# An antibody against a helical patch of S-adenosylmethionine decarboxylase

A leucine lies on the surface of a helix in the S-adenosylmethionine decarboxylase proenzyme from Bacillales, a greasy side chain among charged neighbours. The antibody Fv examined here covers that helix and the adjoining loop and strand.

Target: MDTMGRHVISELWGCDFDKLNDMEFIEKTFVDAALKSGAEIREVAFHKFAPQGVSGVVIISESHLTIHSFPEHGYASIDVYTCGHLDPTIAADYIAEALGAQTRETIELPRGMGPIEIKQAKAL

Starting Fv: VH: QVQLQESGPGLVKPSQTLSLTCSFSGFSISNIDFRWGWIRQPSGKGLEWLAYIDSSGSTRYNPSLKSRLTISKDTSKNQVSLKITSVTAADTAVYFCARDEVNGFDYWGQGTLVTVSS VL: DIQMTQSTSSLSASVGDRVTITCRASQRILKLVAWYQQKPGKAVKLLIYYTSDLQSGVPSRFSGSGSGTDYTLTISSLQQEDFATYFCQQGVSLTRTFGQGTKLEIK

Co-folded model of the target and the binder:
Amino acid sequence: MDTMGRHVISELWGCDFDKLNDMEFIEKTFVDAALKSGAEIREVAFHKFAPQGVSGVVIISESHLTIHSFPEHGYASIDVYTCGHLDPTIAADYIAEALGAQTRETIELPRGMGPIEIKQAKAL
Amino acid sequence: QVQLQESGPGLVKPSQTLSLTCSFSGFSISNIDFRWGWIRQPSGKGLEWLAYIDSSGSTRYNPSLKSRLTISKDTSKNQVSLKITSVTAADTAVYFCARDEVNGFDYWGQGTLVTVSS
Amino acid sequence: DIQMTQSTSSLSASVGDRVTITCRASQRILKLVAWYQQKPGKAVKLLIYYTSDLQSGVPSRFSGSGSGTDYTLTISSLQQEDFATYFCQQGVSLTRTFGQGTKLEIK
């Protein structure tokens, strides 16, 4: 048992405007991502902003997945935080592909290990 | 064309182990997009999910039956198998294998009847 | 385990009727509901997933709706081939559970 949790943070660039502005599509994408990673879903909450943009969370038994989208920039910030034996990269990769990300930057932070060391992100 | 075919013993005596095999054609069980599951239906009753296995070999079981169930796969034969130990008359059912597209079971076999009787 | 209840075990209807089949969960299931059709001697068929998404190849007369604990399958104009047993299924928990089924019979 190396950590209490694995926390993936991704910057998704070059995403499709219509997908990033579609709350129902984003909700389904995140629900599908959680299920494909083997998670049990507890709650889902998504909100559409005016004039555009979506923010939301899927709460799982093993923590959560979140997003805030900026359709005008083709950008979404996401995080996938899992505990136990779940692999957060499964959901993160699924989401990036579904949203049409052309590039991304991703870091993984081990959680529950004491001080957090901030390092330069490596390209994926 | 995707096809699923269950194969089982038909009749099993109480306390023995029930073994079932599902053969897939037209699709590989190594595909990472899907899981492979078993569901049963006692006569005149509803459907009961039993287990699934994914391409990595990770398994999930119905908790009410977990201690008696084992699901496995043989990738070289494109087959998924289920064993149920210590069977009783309550295990008499039609047994289905199915492909799990995560949001639902999108392909099912025809089912095979297994009767547990002395 | 999450219990799925189909309160009606049997319905009688005529070709052309609009039919609604209901399913209630013992707790919120977050729209993770699938609907299946079962006919004797045939493989079970997935109709609808995620409450309202129509599976490929399923006729548009089938639709689904619901939220929270209450979900429905609707057939807008019943056809001869639609006489079958219908099951709901929740996919939110690790244990997948099905409703008891609703048999749709010709009147």

All structures and binding effects here are computed, not measured. Numbering runs sequentially along each chain; antibody residues are marked VH or VL, and unmarked residues belong to the target.

The leucine is L35, and its helix also carries E24, E27, K28, V31, D32 and K36. Each candidate is built from the baseline, the best design so far, and its mutations carry forward only if it ranks higher.

## The heavy-chain loops at D32, L35 and K36

Candidate 1 combines VH N103E, VL G91L and VL L94Y. Originally, VH N103 hydrogen-bonds to D32, VL G91 grazes L35, and VL L94 rests against E40. The ranking is essentially unchanged. VH E103 forms a salt bridge with K28 but brings its negative charge close to D32, effects that may cancel. VL L91 still only skims L35, and VL Y94 finds no lasting partner.

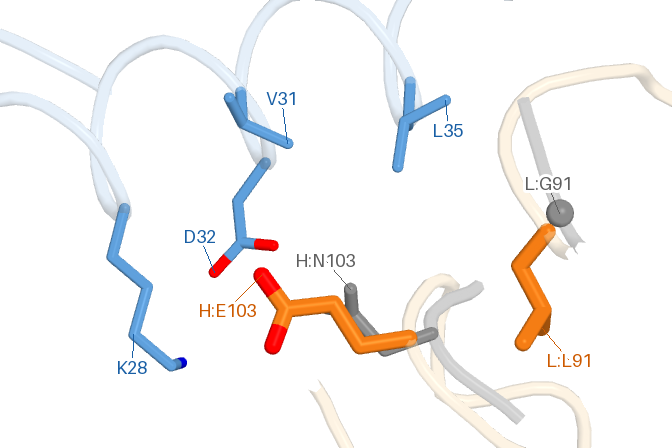
VH N103E and VL G91L near K28, V31, D32 and L35, with old side chains gray, new ones orange and target residues blue. Here and below, any dashes link polar atoms that lie close in one sampled model; the text follows the consensus of the predictions, so the two can differ.

Candidate 2 makes one mutation, VH V102F, where the CDR-H3 valine lies against L35 and K36. It ranks about level with the baseline. Phenylalanine meets the same residues, so extra bulk alone seems to add little.

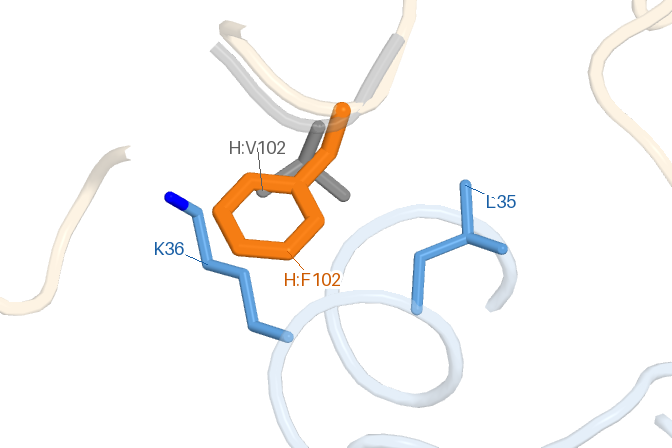
VH V102F beside L35 and K36.

Candidate 3 repeats VH V102F alongside VH D33F and VL D53T. The VH aspartate only brushes K36, while the VL aspartate forms a salt bridge with K28. This candidate ranks higher and becomes the baseline.

VH F33 lies against K36 and Y94 and makes a backbone hydrogen bond to K36, while VL T53 hydrogen-bonds to K28. Salt bridges appear from VH E101 to K36 and from VL K31 to E27, although VH R35 loses its bond to the L35 backbone and VL V92 eases off I41. The new ring at VH 33 plausibly helps, but its contribution is not isolated.

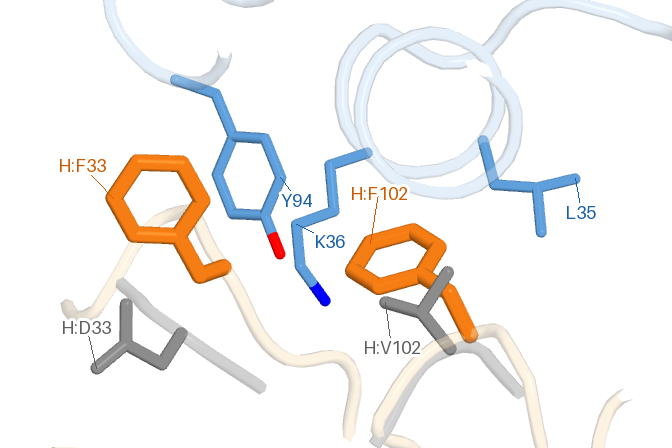
VH V102F and VH D33F with L35, K36 and Y94.

## Where both chains meet the helix

Candidate 4 carries VH F102V, VH D106S and VL G91V. VH F102 covers L35 and K36, VH D106 has no regular target partner, and VL G91 just reaches L35. The result is a far poorer predicted binder. It cannot be placed reliably on the target, so contacts cannot explain the drop.

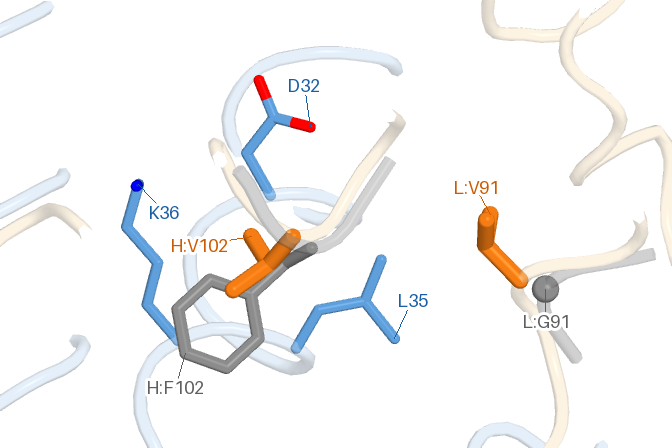
VH F102V and VL G91V near D32, L35 and K36.

In candidate 5, VH N103D alters the partner of D32, and VL L32Y enlarges a leucine lightly touching V31, L35 and I41. VL Y50N replaces a tyrosine that hydrogen-bonds to E27 and lies across E27, K28 and V31. The design ranks far lower, with no dependable binding geometry. Repulsion from D32 and loss of the VL Y50 ring are both plausible causes.

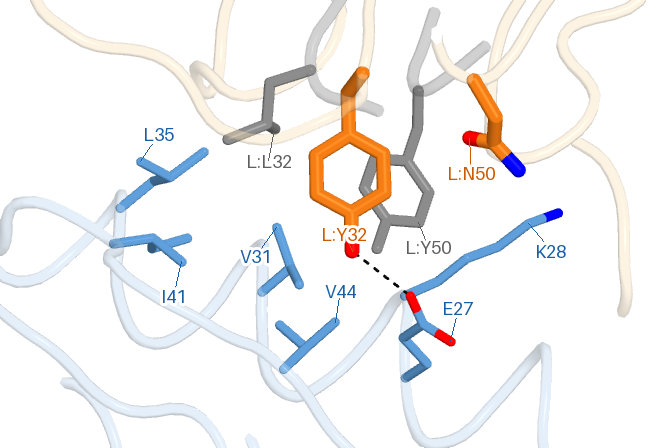
VL L32Y and VL Y50N among E27, K28, V31, L35, I41 and V44.

Candidate 6 introduces VL G91Y at the CDR-L3 glycine that grazes L35. The modelled interaction gets stronger, making this the new baseline. The tyrosine settles against L35, and VL L32 now presses on I41. A large ring probably fills space beside the target leucine, which VL L91 only skims in candidate 1.

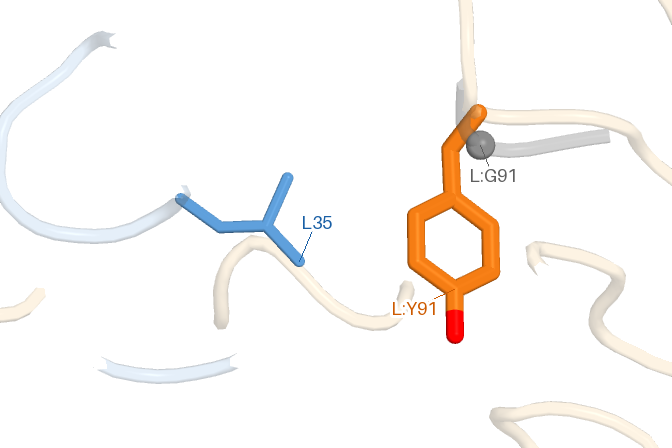
VL G91Y next to L35.

Candidate 7 brings together VH F102D, VL Y50I and VL L94Q. The old residues contact L35 and K36, the patch around E27, and E40, respectively. It underperforms badly in silico, and its placement is uncertain. Putting a charge beside L35 while removing the tyrosine's bond to E27 may be costly, but the effects cannot be separated.

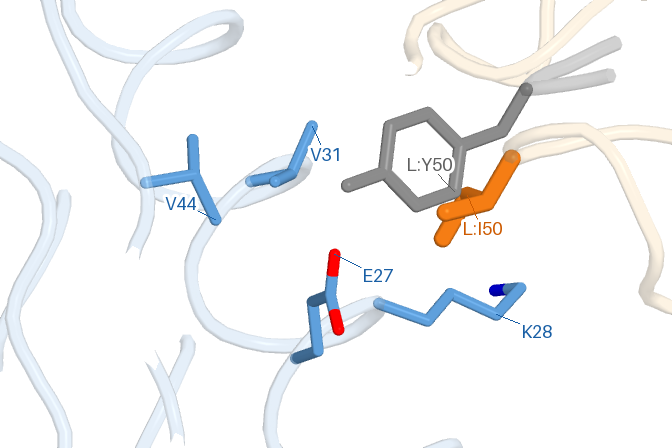
VL Y50I with E27, K28, V31 and V44.

Candidate 8 tests VH N103L alone, replacing the asparagine bonded to D32. It is expected to be a much weaker binder. No convincing complex emerges; leucine is similar in size but has no side-chain hydrogen-bond donor, suggesting that the amide matters.

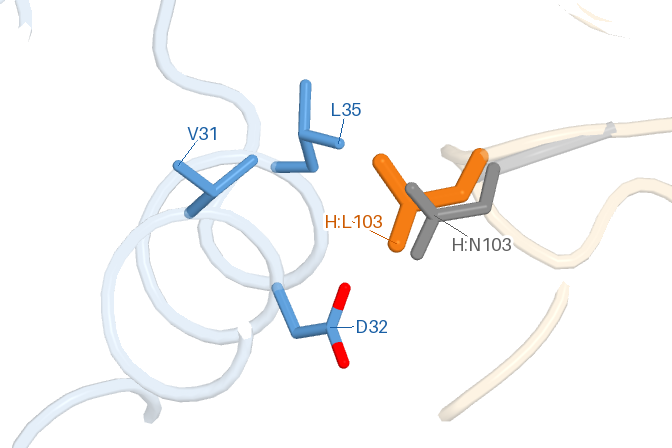
VH N103L near V31, D32 and L35, with the variant laid onto the earlier design's pose.

## The charged side chains around the site

Candidate 9 combines VL K31S, VL T53Y and VL V92W. The lysine pairs with E27, the threonine brushes K28, and the valine skims E40 and I41. The modelled interaction gets weaker. VL Y53 and VL Y49 now lean on K28, and VL W92 contacts R42 and hydrogen-bonds to the I41 backbone, but VL S31 holds nothing. The lost salt bridge may outweigh the added contacts.

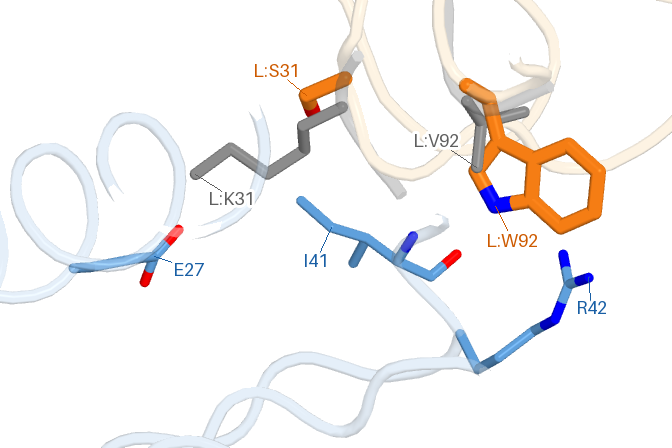
VL V92W and VL K31S with E27, I41 and R42.

Candidate 10 makes VH E101D, VH F102Y and VL S52R. VH E101 holds K36 through a salt bridge and a backbone hydrogen bond, VH F102 covers L35 and K36, and VL S52 has no consistent partner. It outperforms the baseline in silico, and all three mutations carry forward. Both VH replacements keep their predecessors' contacts, while VL R52 adds a salt bridge to E24. Either that bridge or a subtly better CDR-H3 fit could be responsible.

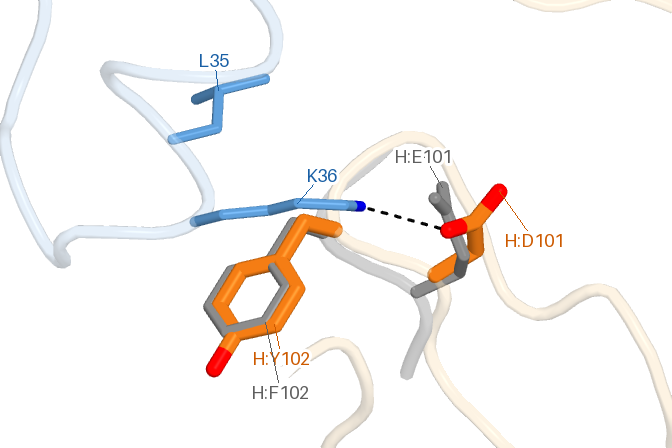
VH F102Y and VH E101D beside L35 and K36.

Candidate 11 reverses two mutations at K36, through VH D101E and VH Y102F, and adds VH N103L at the partner of D32. It ranks far lower and has no trustworthy placement. As in candidate 8, losing the asparagine is a likely contributor.

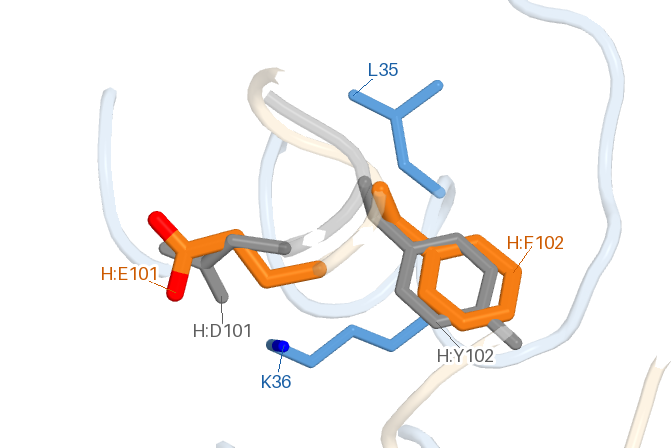
VH Y102F and VH D101E beside L35 and K36.

Candidate 12 makes only VL R52S, removing the arginine paired with E24. Predicted binding holds about steady, so the baseline keeps VL R52. Serine makes no lasting contact, which suggests that this bridge is dispensable and that candidate 10 owes more to its VH pair.

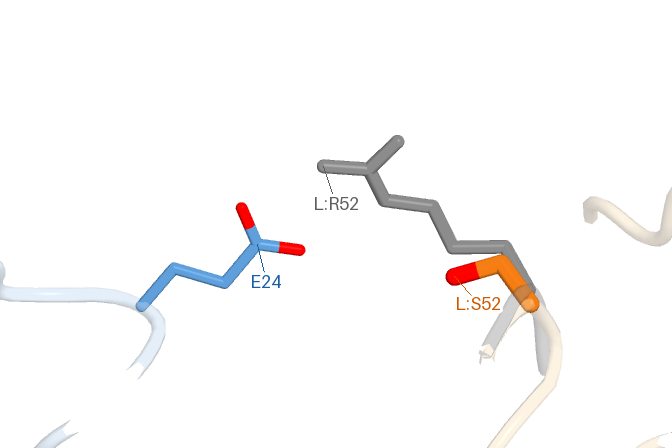
VL R52S near E24.

## The light-chain loops at I41 and E27

Candidate 13 applies VL L32H to the CDR-L1 leucine resting on I41. It is a poorer predicted binder. Histidine instead contacts V31 and hydrogen-bonds to D32, and the antibody changes position. New VL contacts form, but VH F33 leaves K36 and Y94, and VH D101 loses its backbone bond to K36. The polar ring seems to favor a less suitable alignment.

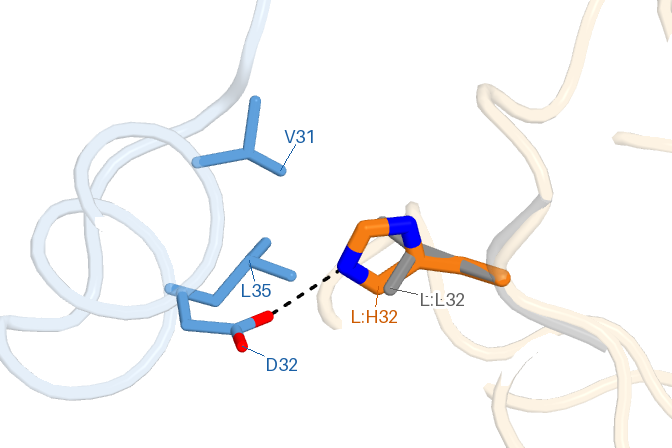
VL L32H with V31, D32 and L35, with the old binder laid onto the new pose.

Candidate 14 uses VL Y50D to replace the CDR-L2 tyrosine spanning E27, K28 and V31. The modelled interaction gets much weaker. Aspartate sits close to the similarly charged E27, and the antibody moves: VH F33 meets E97 and A98, while both it and VH D101 release K36. Repulsion and the missing ring probably both contribute.

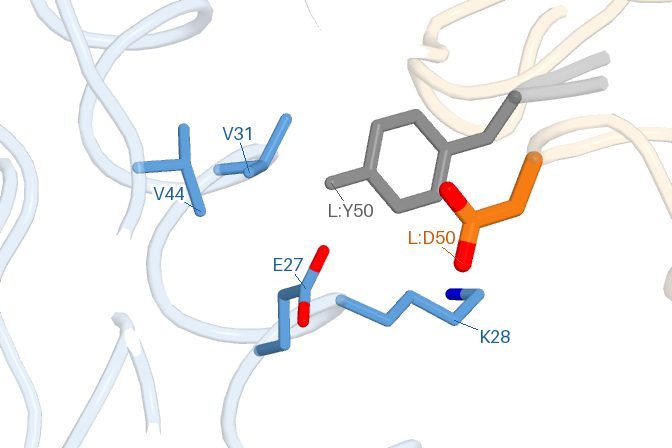
VL Y50D among E27, K28, V31 and V44.

## The aromatic rings beside K36

Candidate 15 tries VH F33L at the ring contacting K36 and Y94. It ranks about the same, and the baseline stays. Leucine reaches both residues and makes a backbone hydrogen bond to K36, so a hydrophobic side chain apparently suffices without being aromatic.

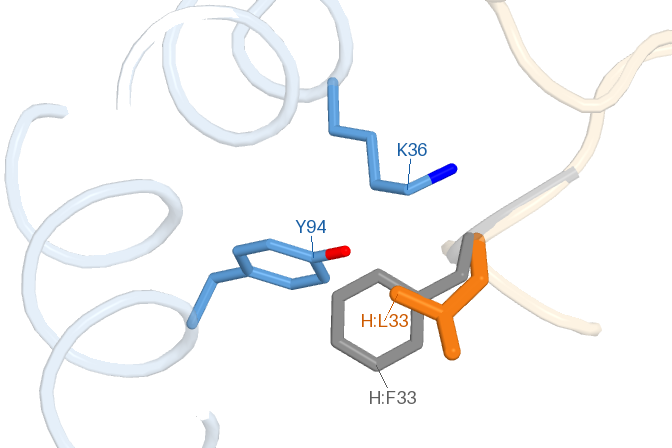
VH F33L with K36 and Y94.

Candidate 16 combines VH Y102F, VH N103L and VL R52S. The tyrosine covers L35 and K36, the asparagine bonds to D32, and the arginine pairs with E24. The design ranks lower. VH F102 keeps the ring's contacts, and VH L103 lies against D32, L35 and K36 without the hydrogen bond. The bridges to E24 and K36 disappear, as does the packing of VH F33. The missing amide is again the likeliest cause, though here the drop is smaller and a complex still forms in the model.

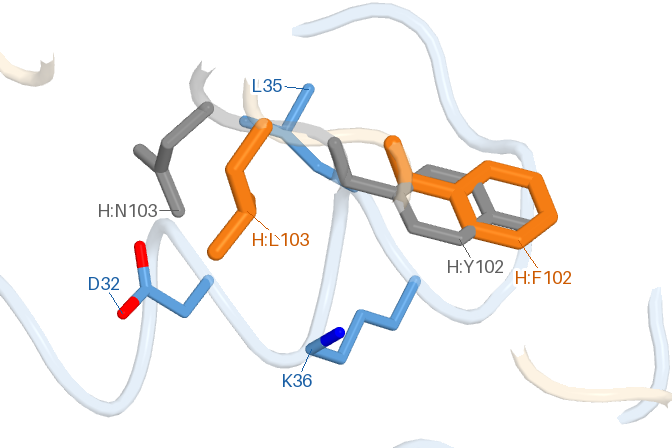
VH N103L and VH Y102F near D32, L35 and K36.

## The whole interface

The best design overall is candidate 10, which ranks far higher than the start and has a confidently predicted interface. It carries VH D33F, VH E101D, VH V102Y, VL S52R, VL D53T and VL G91Y.

Final Fv: VH: QVQLQESGPGLVKPSQTLSLTCSFSGFSISNIFFRWGWIRQPSGKGLEWLAYIDSSGSTRYNPSLKSRLTISKDTSKNQVSLKITSVTAADTAVYFCARDDYNGFDYWGQGTLVTVSS VL: DIQMTQSTSSLSASVGDRVTITCRASQRILKLVAWYQQKPGKAVKLLIYYTRTLQSGVPSRFSGSGSGTDYTLTISSLQQEDFATYFCQQYVSLTRTFGQGTKLEIK

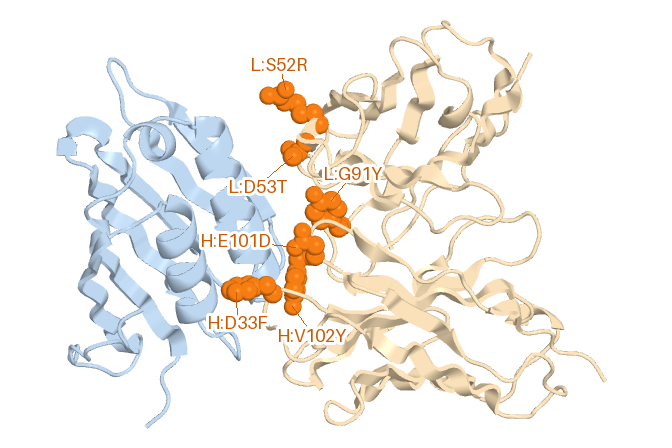
The final complex, with the target pale blue, the binder pale orange and side chains that differ from the start as orange spheres.

The predictions favor a binder that covers L35 and K36 with nonpolar surface while meeting the helix's charges with suitable partners. That means tyrosine at VL 91, a hydrophobic residue at VH 33 and probably a ring at VH 102, although that ring adds little alone. The preferred polar partners are asparagine at VH 103 for D32, an acidic residue at VH 101 for K36, and tyrosine at VL 50, likely helped by lysine at VL 31, for E27. Leucine at VL 32 suits I41, while the bridge to E24 appears optional.

They disfavor an acid facing E27, leucine in place of the amide that meets D32, and histidine at VL 32. On this surface, extra contacts seem a poor trade when they cost the existing ones to E27, D32 or K36.